# Nanobody design against the transferrin-binding protein B barrel domain

A glutamate on one strand of the target sits among the side chains of the starting nanobody, meeting both arginines and a phenylalanine ring. The target is a bacterial transferrin-binding protein B C-lobe/N-lobe beta barrel domain-containing protein, possibly a single domain of it. All structures and binding outcomes here are computed predictions, not measurements.

Target sequence: MKQFITIMLAILLCCGCSGGSEFVAETGPFNGGFTNENGESIGAFSFTVINNVLQGTGVINHNGDNITVTISAALSGKVINGQVNNSTFGAGPLWGTFDNVSYAEGGFTFTGNAGVATTTGTWSAAIP

Starting nanobody: QVKLQESGGGLVQPGGSLRLSCASSVPISSFFRMGWYRQAPGKQRELVAGISVFGYTFYADSVKGRFTISRDDAKNTVFLQMNSLTTEDTAVYYCNARQRRGGSSIDYWGQGTQVTVSS

Computed backbone of the complex, before any changes:
Amino acid sequence: MKQFITIMLAILLCCGCSGGSEFVAETGPFNGGFTNENGESIGAFSFTVINNVLQGTGVINHNGDNITVTISAALSGKVINGQVNNSTFGAGPLWGTFDNVSYAEGGFTFTGNAGVATTTGTWSAAIP
Amino acid sequence: QVKLQESGGGLVQPGGSLRLSCASSVPISSFFRMGWYRQAPGKQRELVAGISVFGYTFYADSVKGRFTISRDDAKNTVFLQMNSLTTEDTAVYYCNARQRRGGSSIDYWGQGTQVTVSS
Repeated sequence: MKQFITIMLAILLCCGCSGGSEFVAETGPFNGGFTNENGESIGAFSFTVINNVLQGTGVINHNGDNITVTISAALSGKVINGQVNNSTFGAGPLWGTFDNVSYAEGGFTFTGNAGVATTTGTWSAAIP
Repeated sequence: QVKLQESGGGLVQPGGSLRLSCASSVPISSFFRMGWYRQAPGKQRELVAGISVFGYTFYADSVKGRFTISRDDAKNTVFLQMNSLTTEDTAVYYCNARQRRGGSSIDYWGQGTQVTVSS
């Protein structure tokens, strides 16, 4: 049984095409990792890209706990705007860019639902 | 202060191989990615290959299958193995490293090493 759930982003998907060159990322899967501000690995994830929608799952160590997160984003050209989310434990923005069709990198934050602690870091991902 | 030193460039015949090295004055685990760029005369600098701190690699289409990037954290060095070279690979090759600095990033560049593929 494979039922891909419609992405639940409240963000607007921009499809302003005017006939210029278009960036089309590889579908994936992309594998990647999260690092904290000290450069330490704090998690891993994977995602796919379909119709300029990035969706995936992973794990972030936040405040000592390994939290399963969903990753969802909209692409506008090479630009990535989205979030990491766990409805029970927290959420935060994820942003970045594709350097080429098979590699992306950027930053993220994850703030616990109590609002007390925030994990900030970077991410990178590539097709194996 | 961060310094990157390239080595391994030179003159080689078409179909030959070269291995470039980029030694870092600091642990390469401090960069969230490193890579190689090249610039041929009259052209813009272009990405050749990169490797993330996690060991994930990526390549320009023109070199995929012929070039291999790798890292050795113990030696603070990134390598580019270049096989099946053609004259179109002639360029100055630059090592790049990217580091998080506050809410943004900073790039470091080496001085470059010349690769010349000529029959």

Residues are numbered sequentially along each chain, not by an antibody scheme. The glutamate is target E105. It forms salt bridges with binder R33 in CDR1 and R98 in CDR3, and lies against binder F32. R33 also pairs with target D99. In CDR2, binder F54 covers target G33, F34, T35 and S41, binder Y56 rests on target N31 and G32, and binder F58 meets target Y103. In CDR3, binder R100 hydrogen bonds to the backbone of target G106 and leans on T122.

1. F54A/Y56N/T57I comes out behind the starting design in the prediction. The changes strip the rings from the target's N31 to T35 stretch, while binder T57 only grazed target A126 and I127. The variant cannot be placed reliably, so its contacts are unknown. Glycines leave a strand's backbone open to a flat ring, and alanine and asparagine probably cover it poorly.

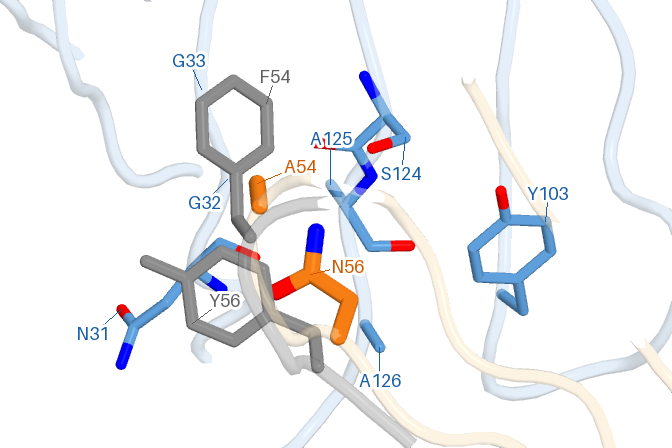
F54A and Y56N are laid onto the earlier pose near target N31, G32 and G33, with old side chains in gray, new ones in orange and target residues in blue. The close-ups each come from a single predicted structure, whose polar contacts are dashed; the discussion ignores those that don't recur across predictions.

2. The calculation disfavors F32Y/Y56S. Binder F32 lay against target E105, and Y56 against target N31 and G32, but no dependable arrangement emerges for their replacements. The added hydroxyl at 32 may fit badly, or serine may be too short to replace the ring at 56.

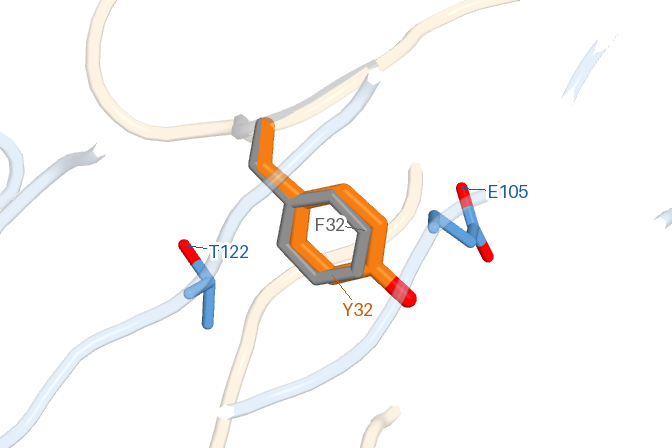
F32Y is laid onto the earlier pose beside target E105 and T122.

3. R33V/R100N falls behind in the prediction. Valine cannot reproduce the salt bridges from binder R33 to target D99 and E105, and asparagine has less reach than R100 toward target G106 and T122. The new placement is uncertain, but losing positive charge opposite an acidic patch is a plausible cost.

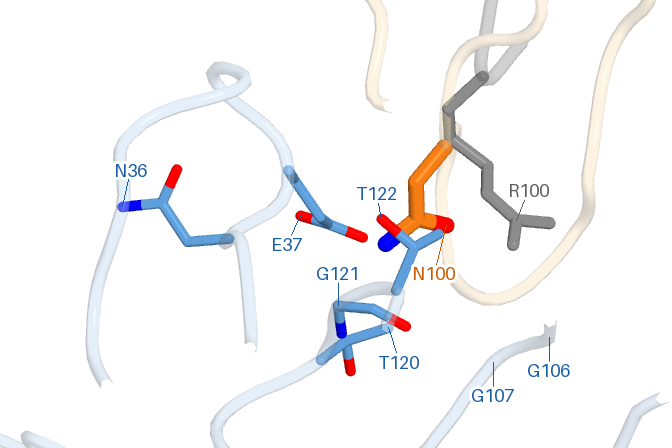
R100N is shown with target E37, G106 and T122.

4. R33N/Y56S is disfavored by the calculation, leaving the starting design as the running best. Small neutral residues replace both the arginine paired with target D99 and E105 and the ring over target N31 and G32. The model does not settle on a binding position, and either loss could be responsible.

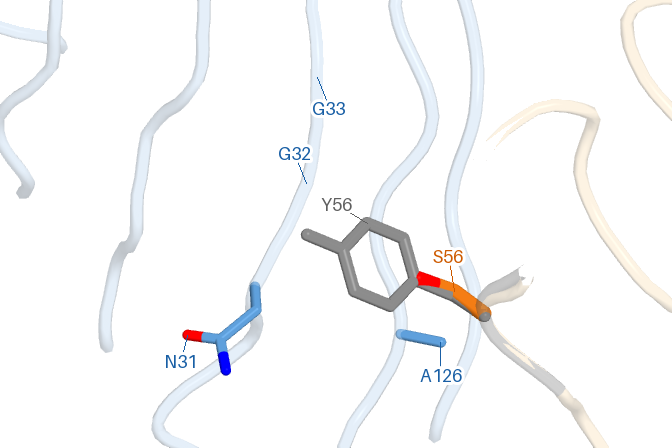
Y56S is superimposed on the earlier pose near target N31, G32 and G33.

5. S52T/S104K comes out ahead in the prediction and becomes the running best. Binder T52 in CDR2 only brushes target Y103 and S124, as serine did, and binder position 104 in CDR3 has no lasting contact before or after. Elsewhere, binder F58 gains contact with target A126, while R33 stops lying against target E105 but keeps the salt bridge. Threonine's extra methyl may adjust how CDR2 sits, though the contacts do not clearly explain the gain.

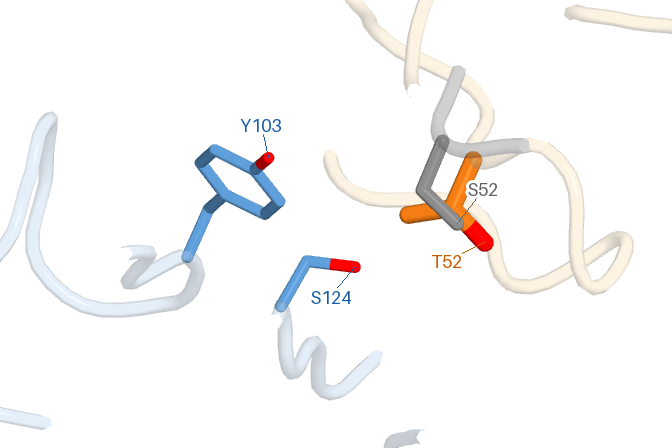
S52T appears beside target Y103 and S124.

6. With R33E/F58L, the prediction drops far behind the running best. Binder R33 paired with target D99 and E105, and F58 lay across target Y103 and A126. No trustworthy complex results. Glutamate would be expected to repel the acidic pair, and leucine lacks the flat face that phenylalanine offered, so both may contribute.

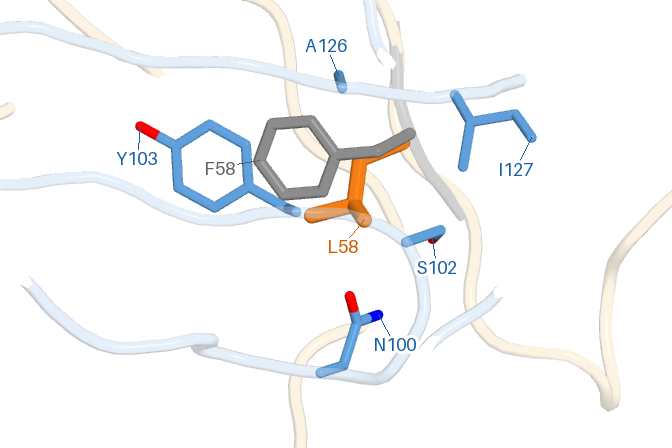
F58L is laid onto the earlier pose near target S102, Y103 and A126.

7. V53F/F54A/R101L is strongly favored by the calculation, and all three changes pass into the running best. Binder V53 had no persistent contact, but F53 takes over target G33, F34, T35 and S41 from position 54, where alanine now makes no stable contact. Binder L101 meets target N38, whereas R101 had no regular partner. Binder F32 also extends its contact to target T122, W123 and S124. Presenting the ring from one position earlier may seat the nanobody better, although the share due to each change is unknown.

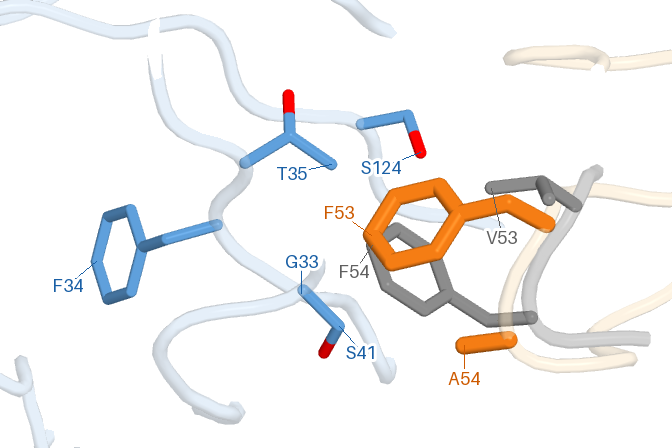
V53F and F54A are shown with target G33, F34, T35 and S41.

8. F32S/F53Q/G102A comes out far behind in the prediction. It removes the ring spanning target E105 and T122 to S124, along with the ring over target G33 to T35 and S41. Binder G102 shared a backbone hydrogen bond with target E37, and alanine could restrict that part of CDR3. The variant's position is unresolved, but polar side chains probably replace the broad aromatic contacts poorly.

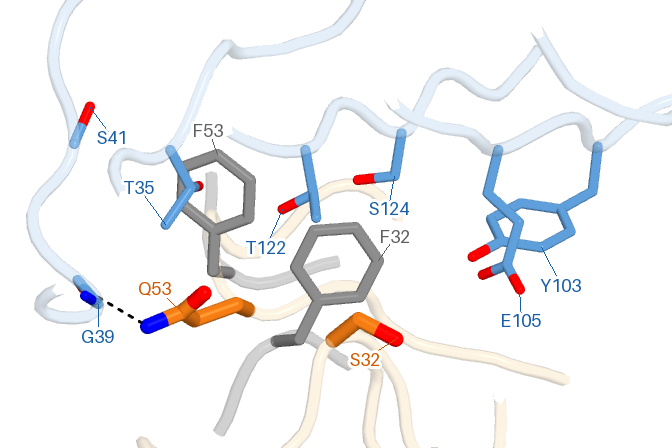
F32S and F53Q appear among target T35, S41, E105, T122 and S124.

9. The calculation strongly disfavors F32H/F53N/Y56H. The same two phenylalanines are lost, together with the tyrosine over target N31 and G32, and the model finds no convincing fit. Histidine keeps a flat ring but is smaller and more polar, while asparagine has none. Reduced nonpolar coverage of the strands is a likely cause.

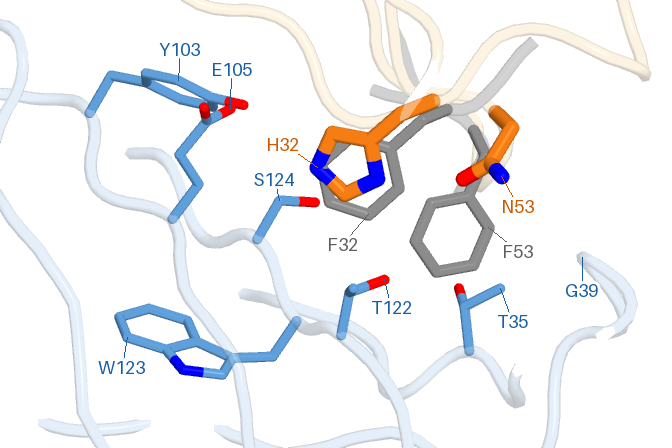
F32H and F53N are drawn with target T35, E105, T122, W123 and S124.

10. F32L/Y56F/F58A lands far behind in the prediction, with no reliable new contacts to inspect. Leucine keeps the residue facing target E105 and T122 to S124 hydrophobic, but changes its shape. Phenylalanine at 56 drops only a hydroxyl, whereas alanine at 58 removes the ring that met target S102, Y103 and A126. Nonpolar character alone seems insufficient across this set of positions.

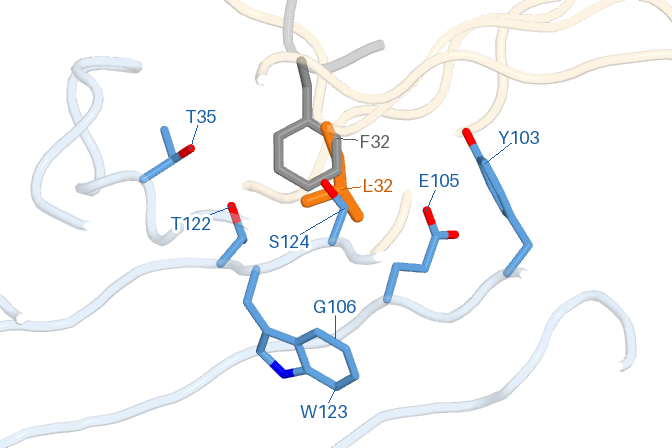
F32L is shown near target E105, T122, W123 and S124.

11. F31L/I106E is favored by the calculation and becomes the running best. Neither binder position, 31 in CDR1 or 106 in CDR3, touches the target consistently before or after. Hydrogen bonds from binder R33 to target Y103 and from binder K64 to target S102 disappear. The contacts do not account for the improvement, which might reflect an indirect effect on loop shape.

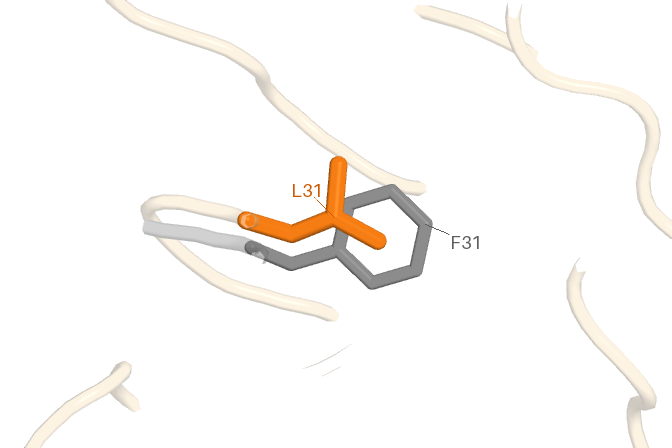
F31L is shown with no target residue close enough to be drawn.

12. F32N/T52N trails the new running best by a wide margin in the prediction. Binder F32 covered target E105 and T122 to S124, and T52 by now rests against target Y103. Where the asparagines would sit is unclear. Their polar amides probably suit these surfaces less well than a phenyl ring and threonine's compact branch.

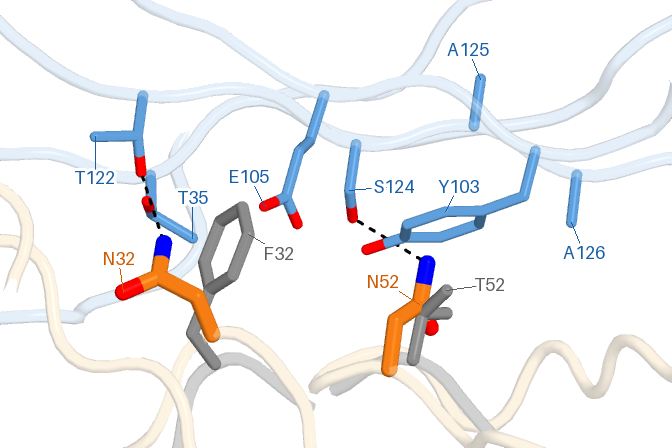
F32N and T52N appear with target Y103, E105, T122 and S124.

13. F32R/Y56F is heavily disfavored by the calculation. An arginine at binder 32 might seem a natural partner for target E105, but no credible complex emerges to support that pairing. Other binder arginines already engage E105, so another could crowd them while sacrificing the ring's contact with target T122 to S124. The hydroxyl lost from binder Y56, near target N31 and G32, may also matter.

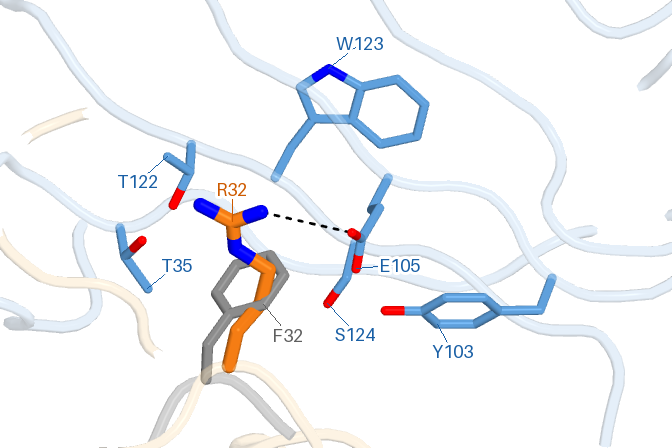
F32R is drawn beside target E105, T122, W123 and S124.

14. The prediction puts F32H/G102Y far behind. Binder H32 keeps contact with target W123 and S124 but loses E105 and T122. Binder Y102 preserves the backbone hydrogen bond to target E37 and adds a hydrogen bond to N38. Binder F58 also reaches target S102, and binder K64 forms a salt bridge with target E26. These additions do not rescue the variant, which suggests that full coverage at 32 matters more, though tyrosine could also strain a loop that suited glycine.

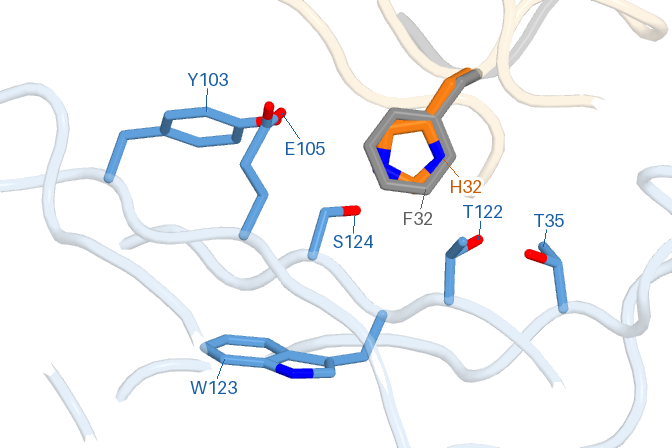
F32H appears with target E105, T122, W123 and S124.

15. F32I/F58L is strongly disfavored by the calculation. Branched aliphatic side chains replace the ring on target E105 and T122 to S124 and the ring on target Y103 and A126. The resulting orientation is uncertain. Since both positions stay hydrophobic, the result points to a need for aromatic size or flatness at one or both.

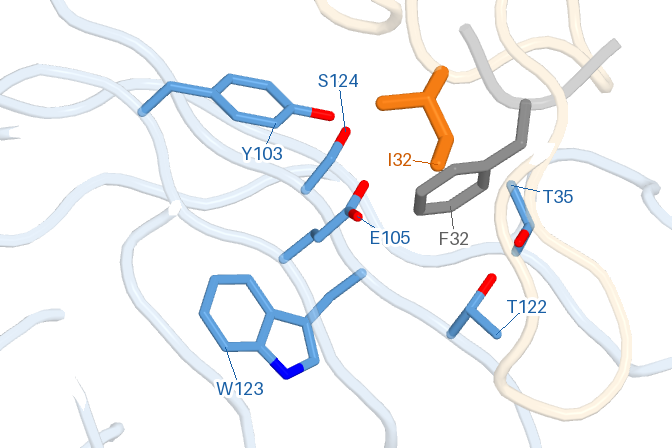
F32I is shown among target Y103, E105, T122 and S124.

16. R33N/R100L comes out far behind in the prediction. In the running best, binder R33 bridges to target D99 and E105 and lies along Y103, while binder R100 pairs with target E105 and touches T122. The variant cannot be positioned with confidence. Neither replacement can form a salt bridge, so lost charge complementarity is the likely explanation.

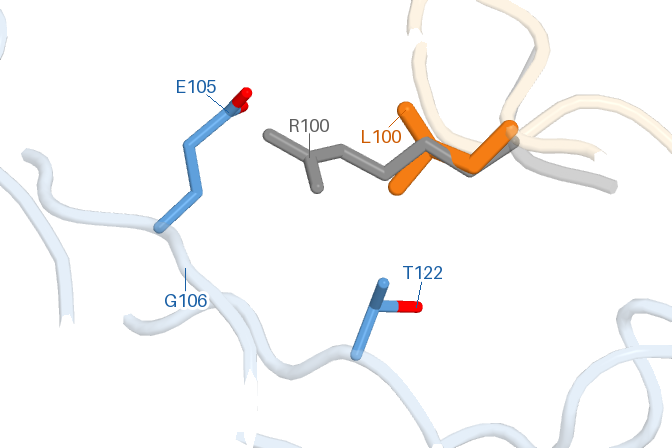
R100L is laid onto the earlier pose beside target E105, G106 and T122.

The best design overall is variant 11, which carries F31L/S52T/V53F/F54A/R101L/S104K/I106E. It comes out far ahead of the start in the prediction, and its interface is modelled with confidence.

Final nanobody: QVKLQESGGGLVQPGGSLRLSCASSVPISSLFRMGWYRQAPGKQRELVAGITFAGYTFYADSVKGRFTISRDDAKNTVFLQMNSLTTEDTAVYYCNARQRLGGKSEDYWGQGTQVTVSS

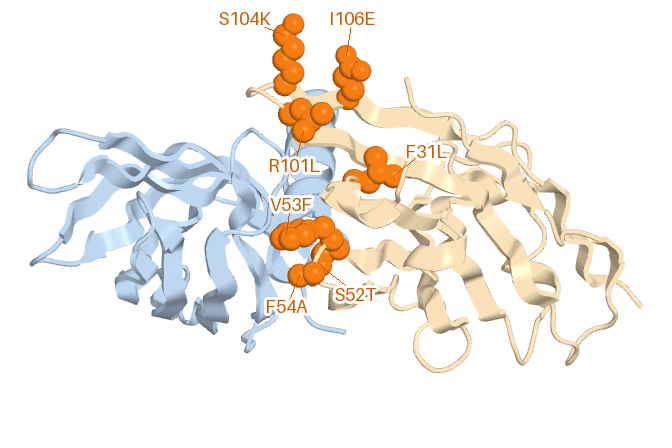
The whole final complex is shown with the target in pale blue, the binder in pale orange and side chains that differ from the start as orange spheres.

The predictions favor a binder that combines positive charge at the target's acidic patch with aromatic rings across its strands. Binder R33, R98 and R100 surround target E105, and R33 also reaches D99. Binder F32 spans target E105 and T122 to S124, binder F53 covers target G33 to T35 and S41, binder Y56 covers target N31 and G32, and binder F58 meets target Y103 and A126. Smaller residues complete the interface: binder T52 against target Y103, binder L101 against target N38, and the backbone of binder G102 bonded to that of target E37.

The calculation argues against neutral or acidic residues at binder 33, neutral ones at 100, and smaller, aliphatic or more polar replacements for the contacting rings. Every variant that replaces F32 falls behind. Changes always come in groups, however, so these individual preferences are inferences, and R98 is never varied. The favored variants all keep the arginines around target E105 and a ring on each of these surfaces, while mostly changing positions that had little or no contact with the target.